# Designing a nanobody against a bacterial flavin reductase like domain-containing protein

Target sequence: MSVQPVEISKAYRLLQVGSTTMISAKYDGVENVMSAAWVGLAGERKVVAYIGTQAFTRQLVEKSGYFVVQIPVVSQMATVLYAGGRSSADAPDKNDTIPFFYQPEFDLPLVAGCAGWLVCKVMPYPDIQQQHNLFMGDIVAAWSDDRVFRNGHWIFDDAPDELRTVHYVAGGQFYAIGKGSKFDHGPGQD

Starting nanobody, numbered sequentially along the chain: QVQLVESGGGLVQTGGSLRLSCAASGRTSSIALVGWFRQAPGKEREFVSSIFWDVDQTFYANSVKGRFTISRDNAKNTVYLQMNSLKAEDTAVYYCAAERTGRVYYHSQEYYNYWGQGTQVTVSS

Predicted starting complex, target first:
Amino acid sequence: MSVQPVEISKAYRLLQVGSTTMISAKYDGVENVMSAAWVGLAGERKVVAYIGTQAFTRQLVEKSGYFVVQIPVVSQMATVLYAGGRSSADAPDKNDTIPFFYQPEFDLPLVAGCAGWLVCKVMPYPDIQQQHNLFMGDIVAAWSDDRVFRNGHWIFDDAPDELRTVHYVAGGQFYAIGKGSKFDHGPGQD
Amino acid sequence: QVQLVESGGGLVQTGGSLRLSCAASGRTSSIALVGWFRQAPGKEREFVSSIFWDVDQTFYANSVKGRFTISRDNAKNTVYLQMNSLKAEDTAVYYCAAERTGRVYYHSQEYYNYWGQGTQVTVSS
């Protein structure tokens, strides 16, 4: 094993081992979902998401002022791939329909079966949206599946493997989050 | 068409437990979500709990979270509501209901397409 150079055109994939998400939005009765690998935190209560100009979901986000970030699990690998672009097959399949549900507080589609959901209100920064395709949002609501997220922490060791988060790394390849380790880091770090 | 039949209601003391069953028959492939609602005398029907038919996800009203557990057995086309730590305020007729495939509004009874006849649960001290 040795240090090897990585082509600059593929270098971004070194960061693409974090959370894989899906972004959903709704405006005027029209809803959509896309997969998104370029979603991160911009603080404890702020999300930043790259939403390209080619994504249909982008216009829903721009018009509604809201987007939902959801955390998919192993049982949803096919859904993540389908939502991320083209269908792997042209033939119709009844099972390709993405199931949505709604919380009482928001008219926003949430993808059923995920481990977590963040409702984000767009902060209006038109310069970074137009020039860099970056949408910053305030987290105004969040929910989790408490089998894998409890008391503010992810916990997978006692849950079914199909509830582990998935991490899309390009080329149709997924990894599930692996075995956890806990290191002693002193008091007041919880 | 989908038919829903509830069972398992009855009289129980405060702190006790009951398990309700909801057996589904007919075109069960059209079901997205099965839920439980309850109606106490003189009150409006309220959401209790629901579970997706084919997705591993559940919902609970705040008043029952931690005490009630919803589950399903796909082989028997049956949904269960395990009710523990029962209180007098849980006394109601409990209805099983189902939503068809599509957009799911688990909390709103007007979106549920099929309803059972109800089963009485009475919690006494």

All structures and binding outcomes here come from computational prediction rather than measurement.

## Y106W

The first candidate carries Y106W in CDR3, and the predicted outcome is a gain of affinity. The binder's Tyr106 packs against target Phe101 and hydrogen-bonds to target Gln103. Tryptophan gives up the Phe101 contact but keeps the hydrogen bond, adds another to the backbone of target Tyr102, and rests against target Gln103 and Pro104. The indole probably suits this loop because it combines a broad surface with a hydrogen-bond donor. This candidate becomes the reference, the design on which further mutations are made and judged.

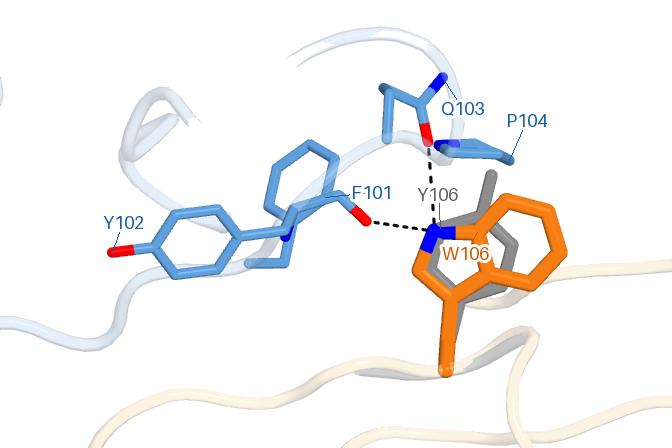
Y106W, with the old side chain in gray, the new one in orange and target Phe101, Tyr102, Gln103 and Pro104 in blue. Throughout, dashed lines are the polar contacts of just the one model drawn; a bond that most other predictions lack is treated as absent in the text.

## Y105A

Y105A, also in CDR3, is predicted to weaken binding greatly. The binder's Tyr105 lies against target Tyr102, and with alanine the complex cannot be modelled reliably. A methyl group presumably cannot replace the packing between two aromatic rings. Tyr105 stays.

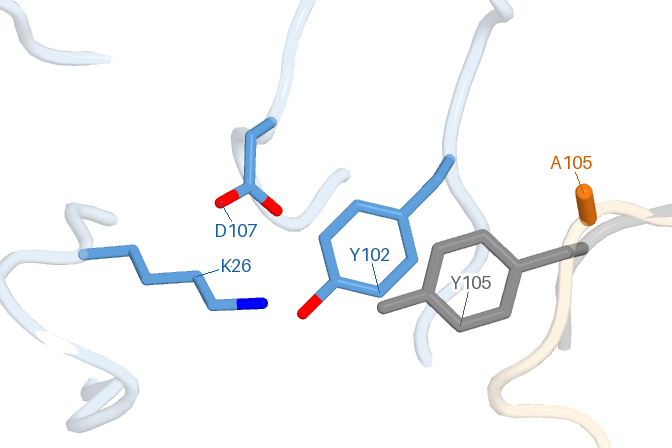
Y105A beside target Lys26, Tyr102 and Asp107.

## V104I + Y105D

With V104I + Y105D, the binder is expected to bind far less tightly. In the reference, its Val104 packs on target Phe101 and forms backbone hydrogen bonds with target Phe100 and Tyr102. The candidate has no dependable binding mode. Replacing the Tyr105 ring with a small, charged group is a plausible cause, although isoleucine may contribute. Neither mutation is kept.

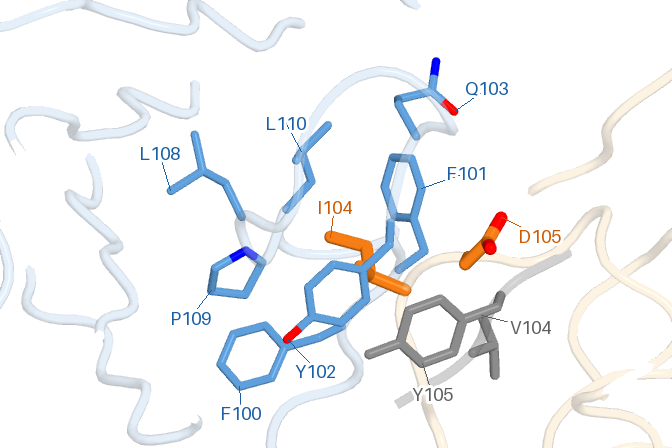
V104I + Y105D laid onto the reference pose, near target Phe100, Phe101, Tyr102 and Gln103.

## V55T + V104Y

For V55T + V104Y, the prediction is essentially no change in affinity. In CDR2, threonine trades the valine's contact with target Ala112 for a backbone hydrogen bond to target Arg147, while binder Asp56 loses its salt bridge and hydrogen bond to that arginine. In CDR3, Tyr104 preserves the valine's backbone bonds and packing, so this position appears to have room for a ring. Gains and losses may cancel, and the reference stands.

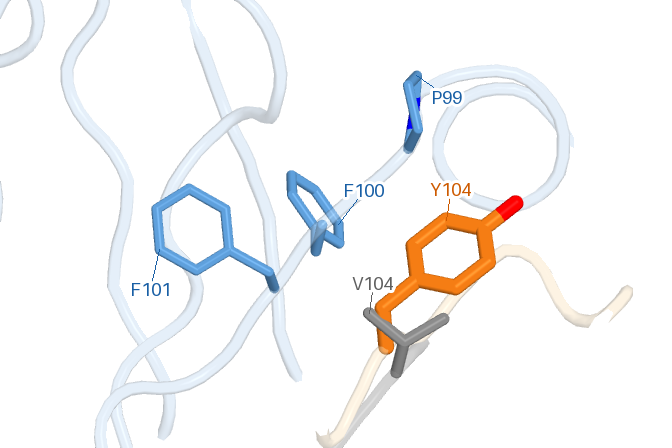
V104Y beside target Pro99, Phe100 and Phe101.

## H107N

H107N weakens predicted binding sharply. The binder's His107, in CDR3, rests on target Pro104, which asparagine hardly reaches. Binder Trp106 also slips off that proline, and binder Val104 loses its backbone bond to target Phe100. Proline packs well against flat rings, so removing one may loosen the neighboring contacts too. The mutation is dropped.

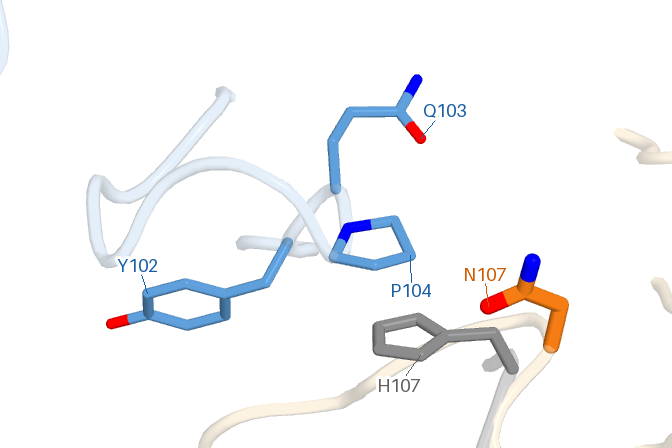
H107N beside target Tyr102, Gln103 and Pro104.

## V55I + H107Y

With V55I + H107Y, the modelled binder holds the target more tightly. Isoleucine keeps the valine's contact with target Ala112 and also reaches target Pro99. Tyrosine covers target Pro104, as histidine does, and extends to target Tyr102 and Gln103. Both enlarge the packing surface, which may explain the gain, but their contributions cannot be separated. The pair enters the reference.

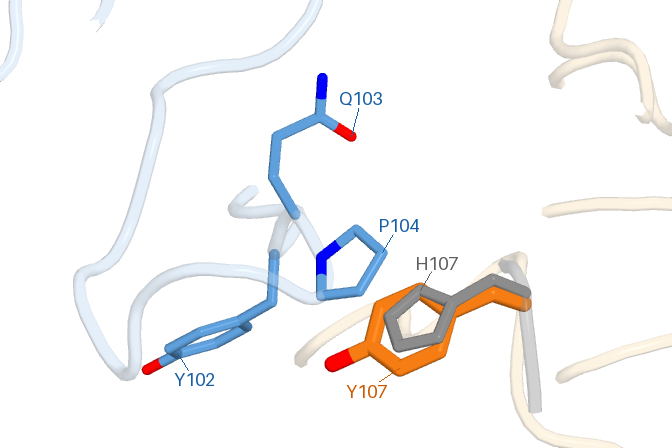
H107Y beside target Tyr102, Gln103 and Pro104.

## Y105M

Y105M gives a large predicted loss of affinity. Methionine replaces the binder ring that lies on target Tyr102, and no reliable complex emerges. A flexible, nonpolar chain seems a poor substitute for a rigid aromatic face. The reference keeps Tyr105.

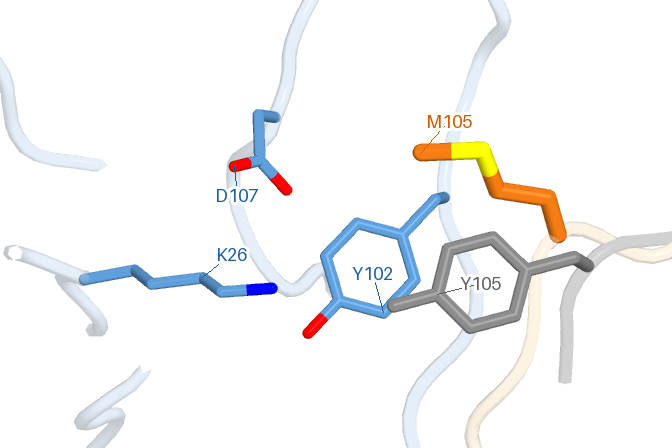
Y105M beside target Lys26, Tyr102 and Asp107.

## G102L

G102L, in CDR3, is predicted to strengthen binding. The binder's glycine only grazes target Phe100, whereas leucine forms a backbone hydrogen bond with it and packs against target Thr97 and Pro99. Next door, binder Arg103 gains hydrogen bonds to the backbone of target Asn95 and Ile98. Leucine probably both covers unused surface and steadies a loop that glycine leaves flexible. This candidate becomes the reference.

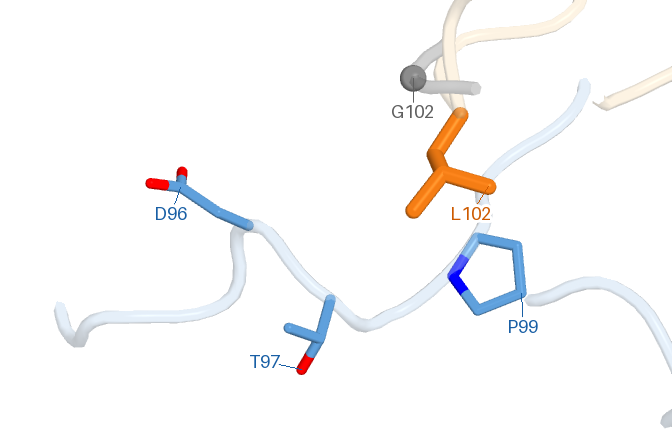
G102L beside target Asp96, Thr97 and Pro99.

## R103W

With R103W, binding is computed to be much weaker. The binder's Arg103, in CDR3, forms a salt bridge with target Glu31, hydrogen-bonds to target Asn95 and Ile98, and packs against target Phe100 and Tyr102. Tryptophan yields no trustworthy pose, plausibly because it lacks the charge and multiple donors of arginine. Arg103 stays.

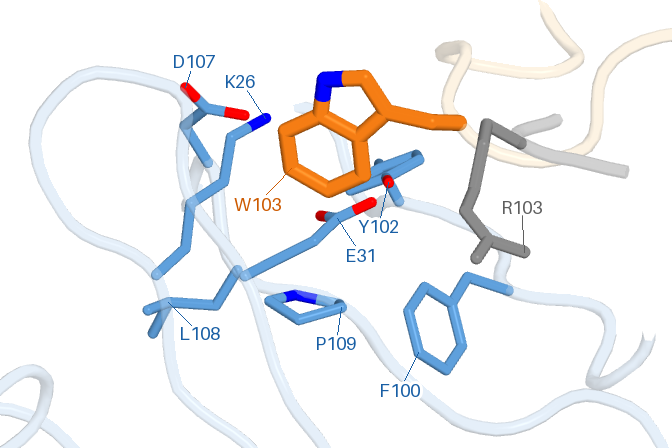
R103W laid onto the reference pose, near target Glu31, Phe100 and Tyr102.

## Y105L

The predicted outcome of Y105L is a loss of affinity, though milder than with alanine or methionine. Leucine makes only marginal contact with target Tyr102, and binder Trp106 loses the packing on target Phe101 that it has in the reference. Branched bulk may replace part of what the ring provides, but the contacts do not show why leucine fares better than methionine. The reference is unchanged.

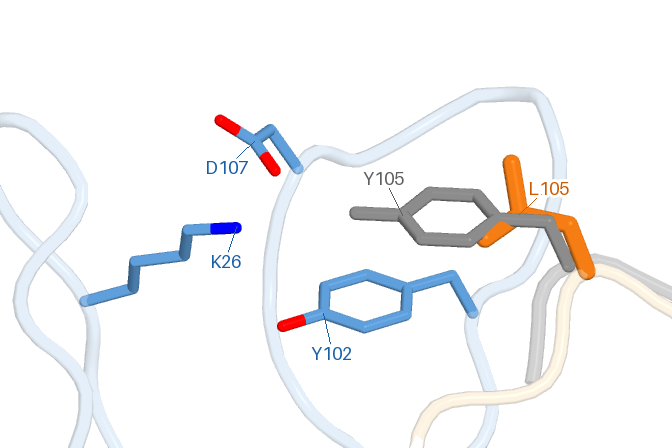
Y105L beside target Lys26, Tyr102 and Asp107.

## R103Y

R103Y greatly weakens binding in the model. Tyrosine still packs against target Phe100 and Tyr102 and hydrogen-bonds to the backbone of target Asn95. However, it touches target Glu31 without forming a salt bridge, and the bond to target Ile98 disappears. Filling the space is apparently not enough without arginine's polar network, and the mutation is discarded.

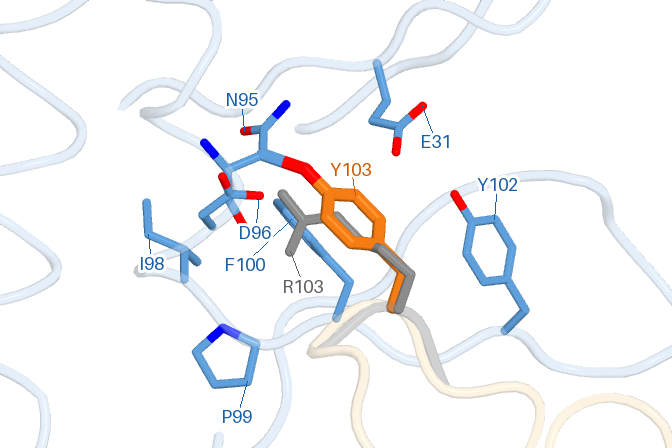
R103Y beside target Glu31, Asn95, Ile98, Phe100 and Tyr102.

## V104R

With V104R, the binder is expected to hold the target much less tightly. Arginine retains the valine's backbone bonds and its contact with target Phe101, and also reaches target Pro99. Meanwhile, binder Leu102 loses that proline, and binder Arg103 loses its backbone bonds to target Asn95 and Ile98. Since tyrosine appears tolerated here, charge or competition for Pro99 is a likelier cause than size alone. Val104 stays.

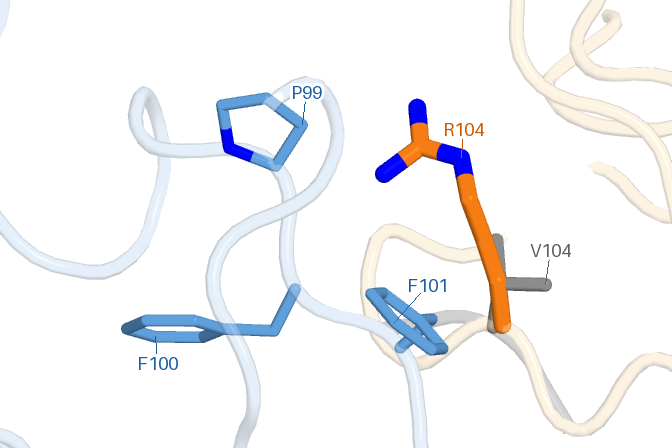
V104R beside target Pro99, Phe100 and Phe101.

## Y105L + Y107N

For Y105L + Y107N, the prediction is a steep loss of affinity. Leucine does pack on target Tyr102 here, but asparagine gives up the tyrosine's contact with target Gln103 and scarcely meets target Pro104. Binder Trp106 also loses its hydrogen bond to Gln103. The loss exceeds that of Y105L alone, supporting the need for a ring at binder position 107. Neither mutation is kept.

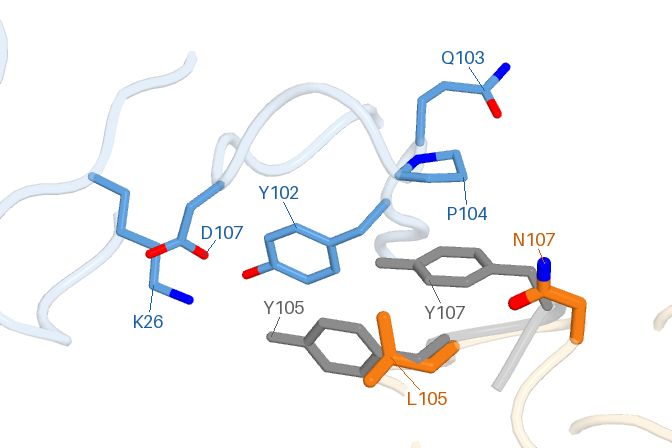
Y105L + Y107N beside target Tyr102, Gln103, Pro104 and Asp107.

## R103L

R103L is predicted to weaken binding severely, and the complex has no reliable pose. Leucine can neither pair with target Glu31 nor donate side-chain hydrogen bonds to target Asn95 and Ile98. As with tryptophan and tyrosine, the missing charge and donors are the likely explanation. The reference keeps Arg103.

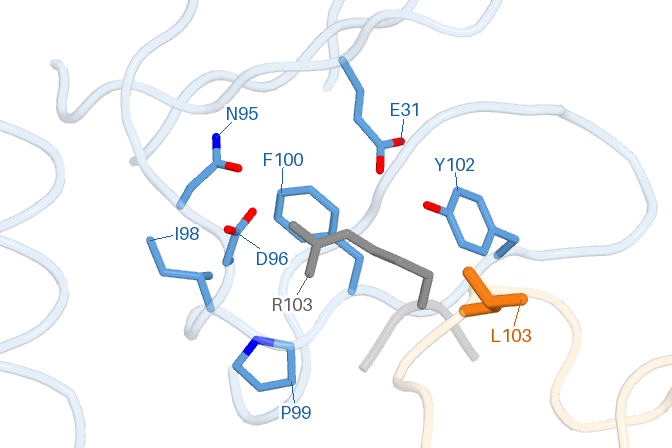
R103L laid onto the reference pose, near target Glu31, Asn95, Ile98 and Phe100.

## F59I + L102V

With F59I + L102V, the modelled binder binds less tightly. In CDR2, Phe59 packs on target Phe101, whereas isoleucine makes no consistent contact. In CDR3, valine keeps the backbone bond to target Phe100 but loses leucine's packing on target Thr97 and Pro99. Both side chains seem too short, although either could account for the loss. Both mutations are dropped.

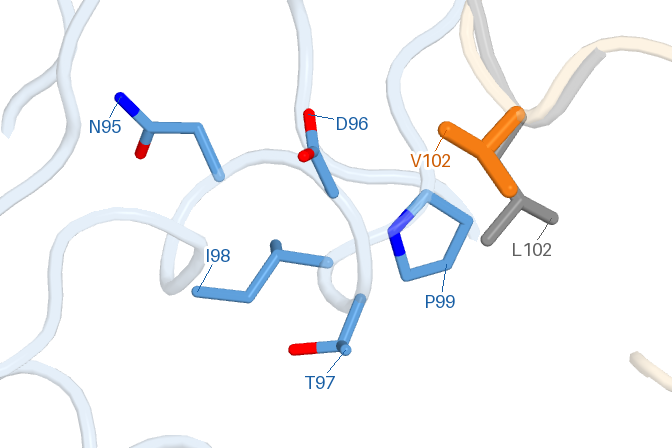
L102V beside target Thr97, Ile98 and Pro99.

## Q57L

Q57L, in CDR2, gives about the same predicted affinity. Leucine keeps the glutamine's packing on target Phe101 and Ala112 but loses contact with target Trp117 and the hydrogen bond to the backbone of target Gly113. A new hydrogen bond between binder Tyr105 and target Asp107 may compensate, or the lost contacts may matter little. Gln57 stays.

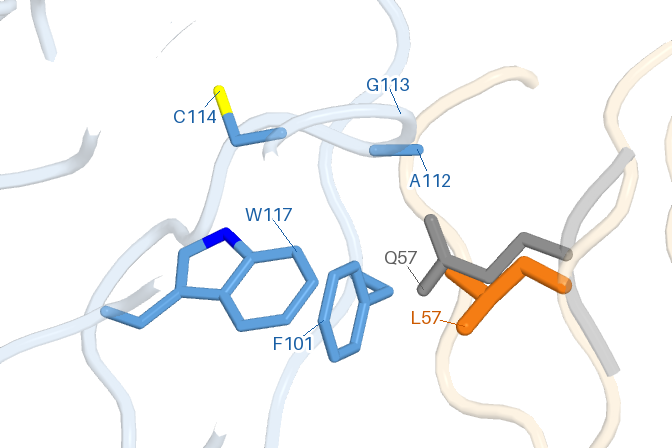
Q57L beside target Phe101, Ala112, Gly113 and Trp117.

## The final design

The best design combines V55I + G102L + Y106W + H107Y. It has a confidently modelled interface and is predicted to bind far better than the starting nanobody.

Final sequence: QVQLVESGGGLVQTGGSLRLSCAASGRTSSIALVGWFRQAPGKEREFVSSIFWDIDQTFYANSVKGRFTISRDNAKNTVYLQMNSLKAEDTAVYYCAAERTLRVYWYSQEYYNYWGQGTQVTVSS

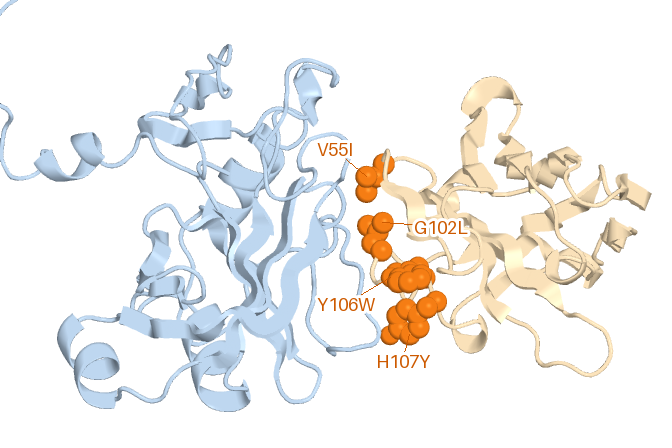
The whole final complex, with the target in pale blue, the binder in pale orange and the side chains that differ from the start as orange spheres.

## What the predictions favor

The predictions favor a CDR3 that follows the target loop from Asn95 to Pro104, with binder positions 102 and 104 pairing with its backbone. Leucine at 102 adds packing on target Thr97 and Pro99. Position 103 favors arginine, for its salt bridge to target Glu31 and its hydrogen bonds into the loop, while 104 works with valine and may accept tyrosine. An aromatic stretch follows: binder Tyr105 against target Tyr102, binder Trp106 bonding to target Tyr102 and Gln103, and binder Tyr107 over target Pro104.

CDR2 appears more tolerant. Binder Ile55 covers target Pro99, and binder Asp56 pairs with target Arg147. Target Phe101 is met by binder Phe59 and by either glutamine or leucine at position 57.

The predictions argue most strongly against replacing the binder's Arg103 with a neutral side chain, removing its rings at 105 or 107, or placing arginine at 104. Shortening the side chains at 59 and 102 together is also disfavored.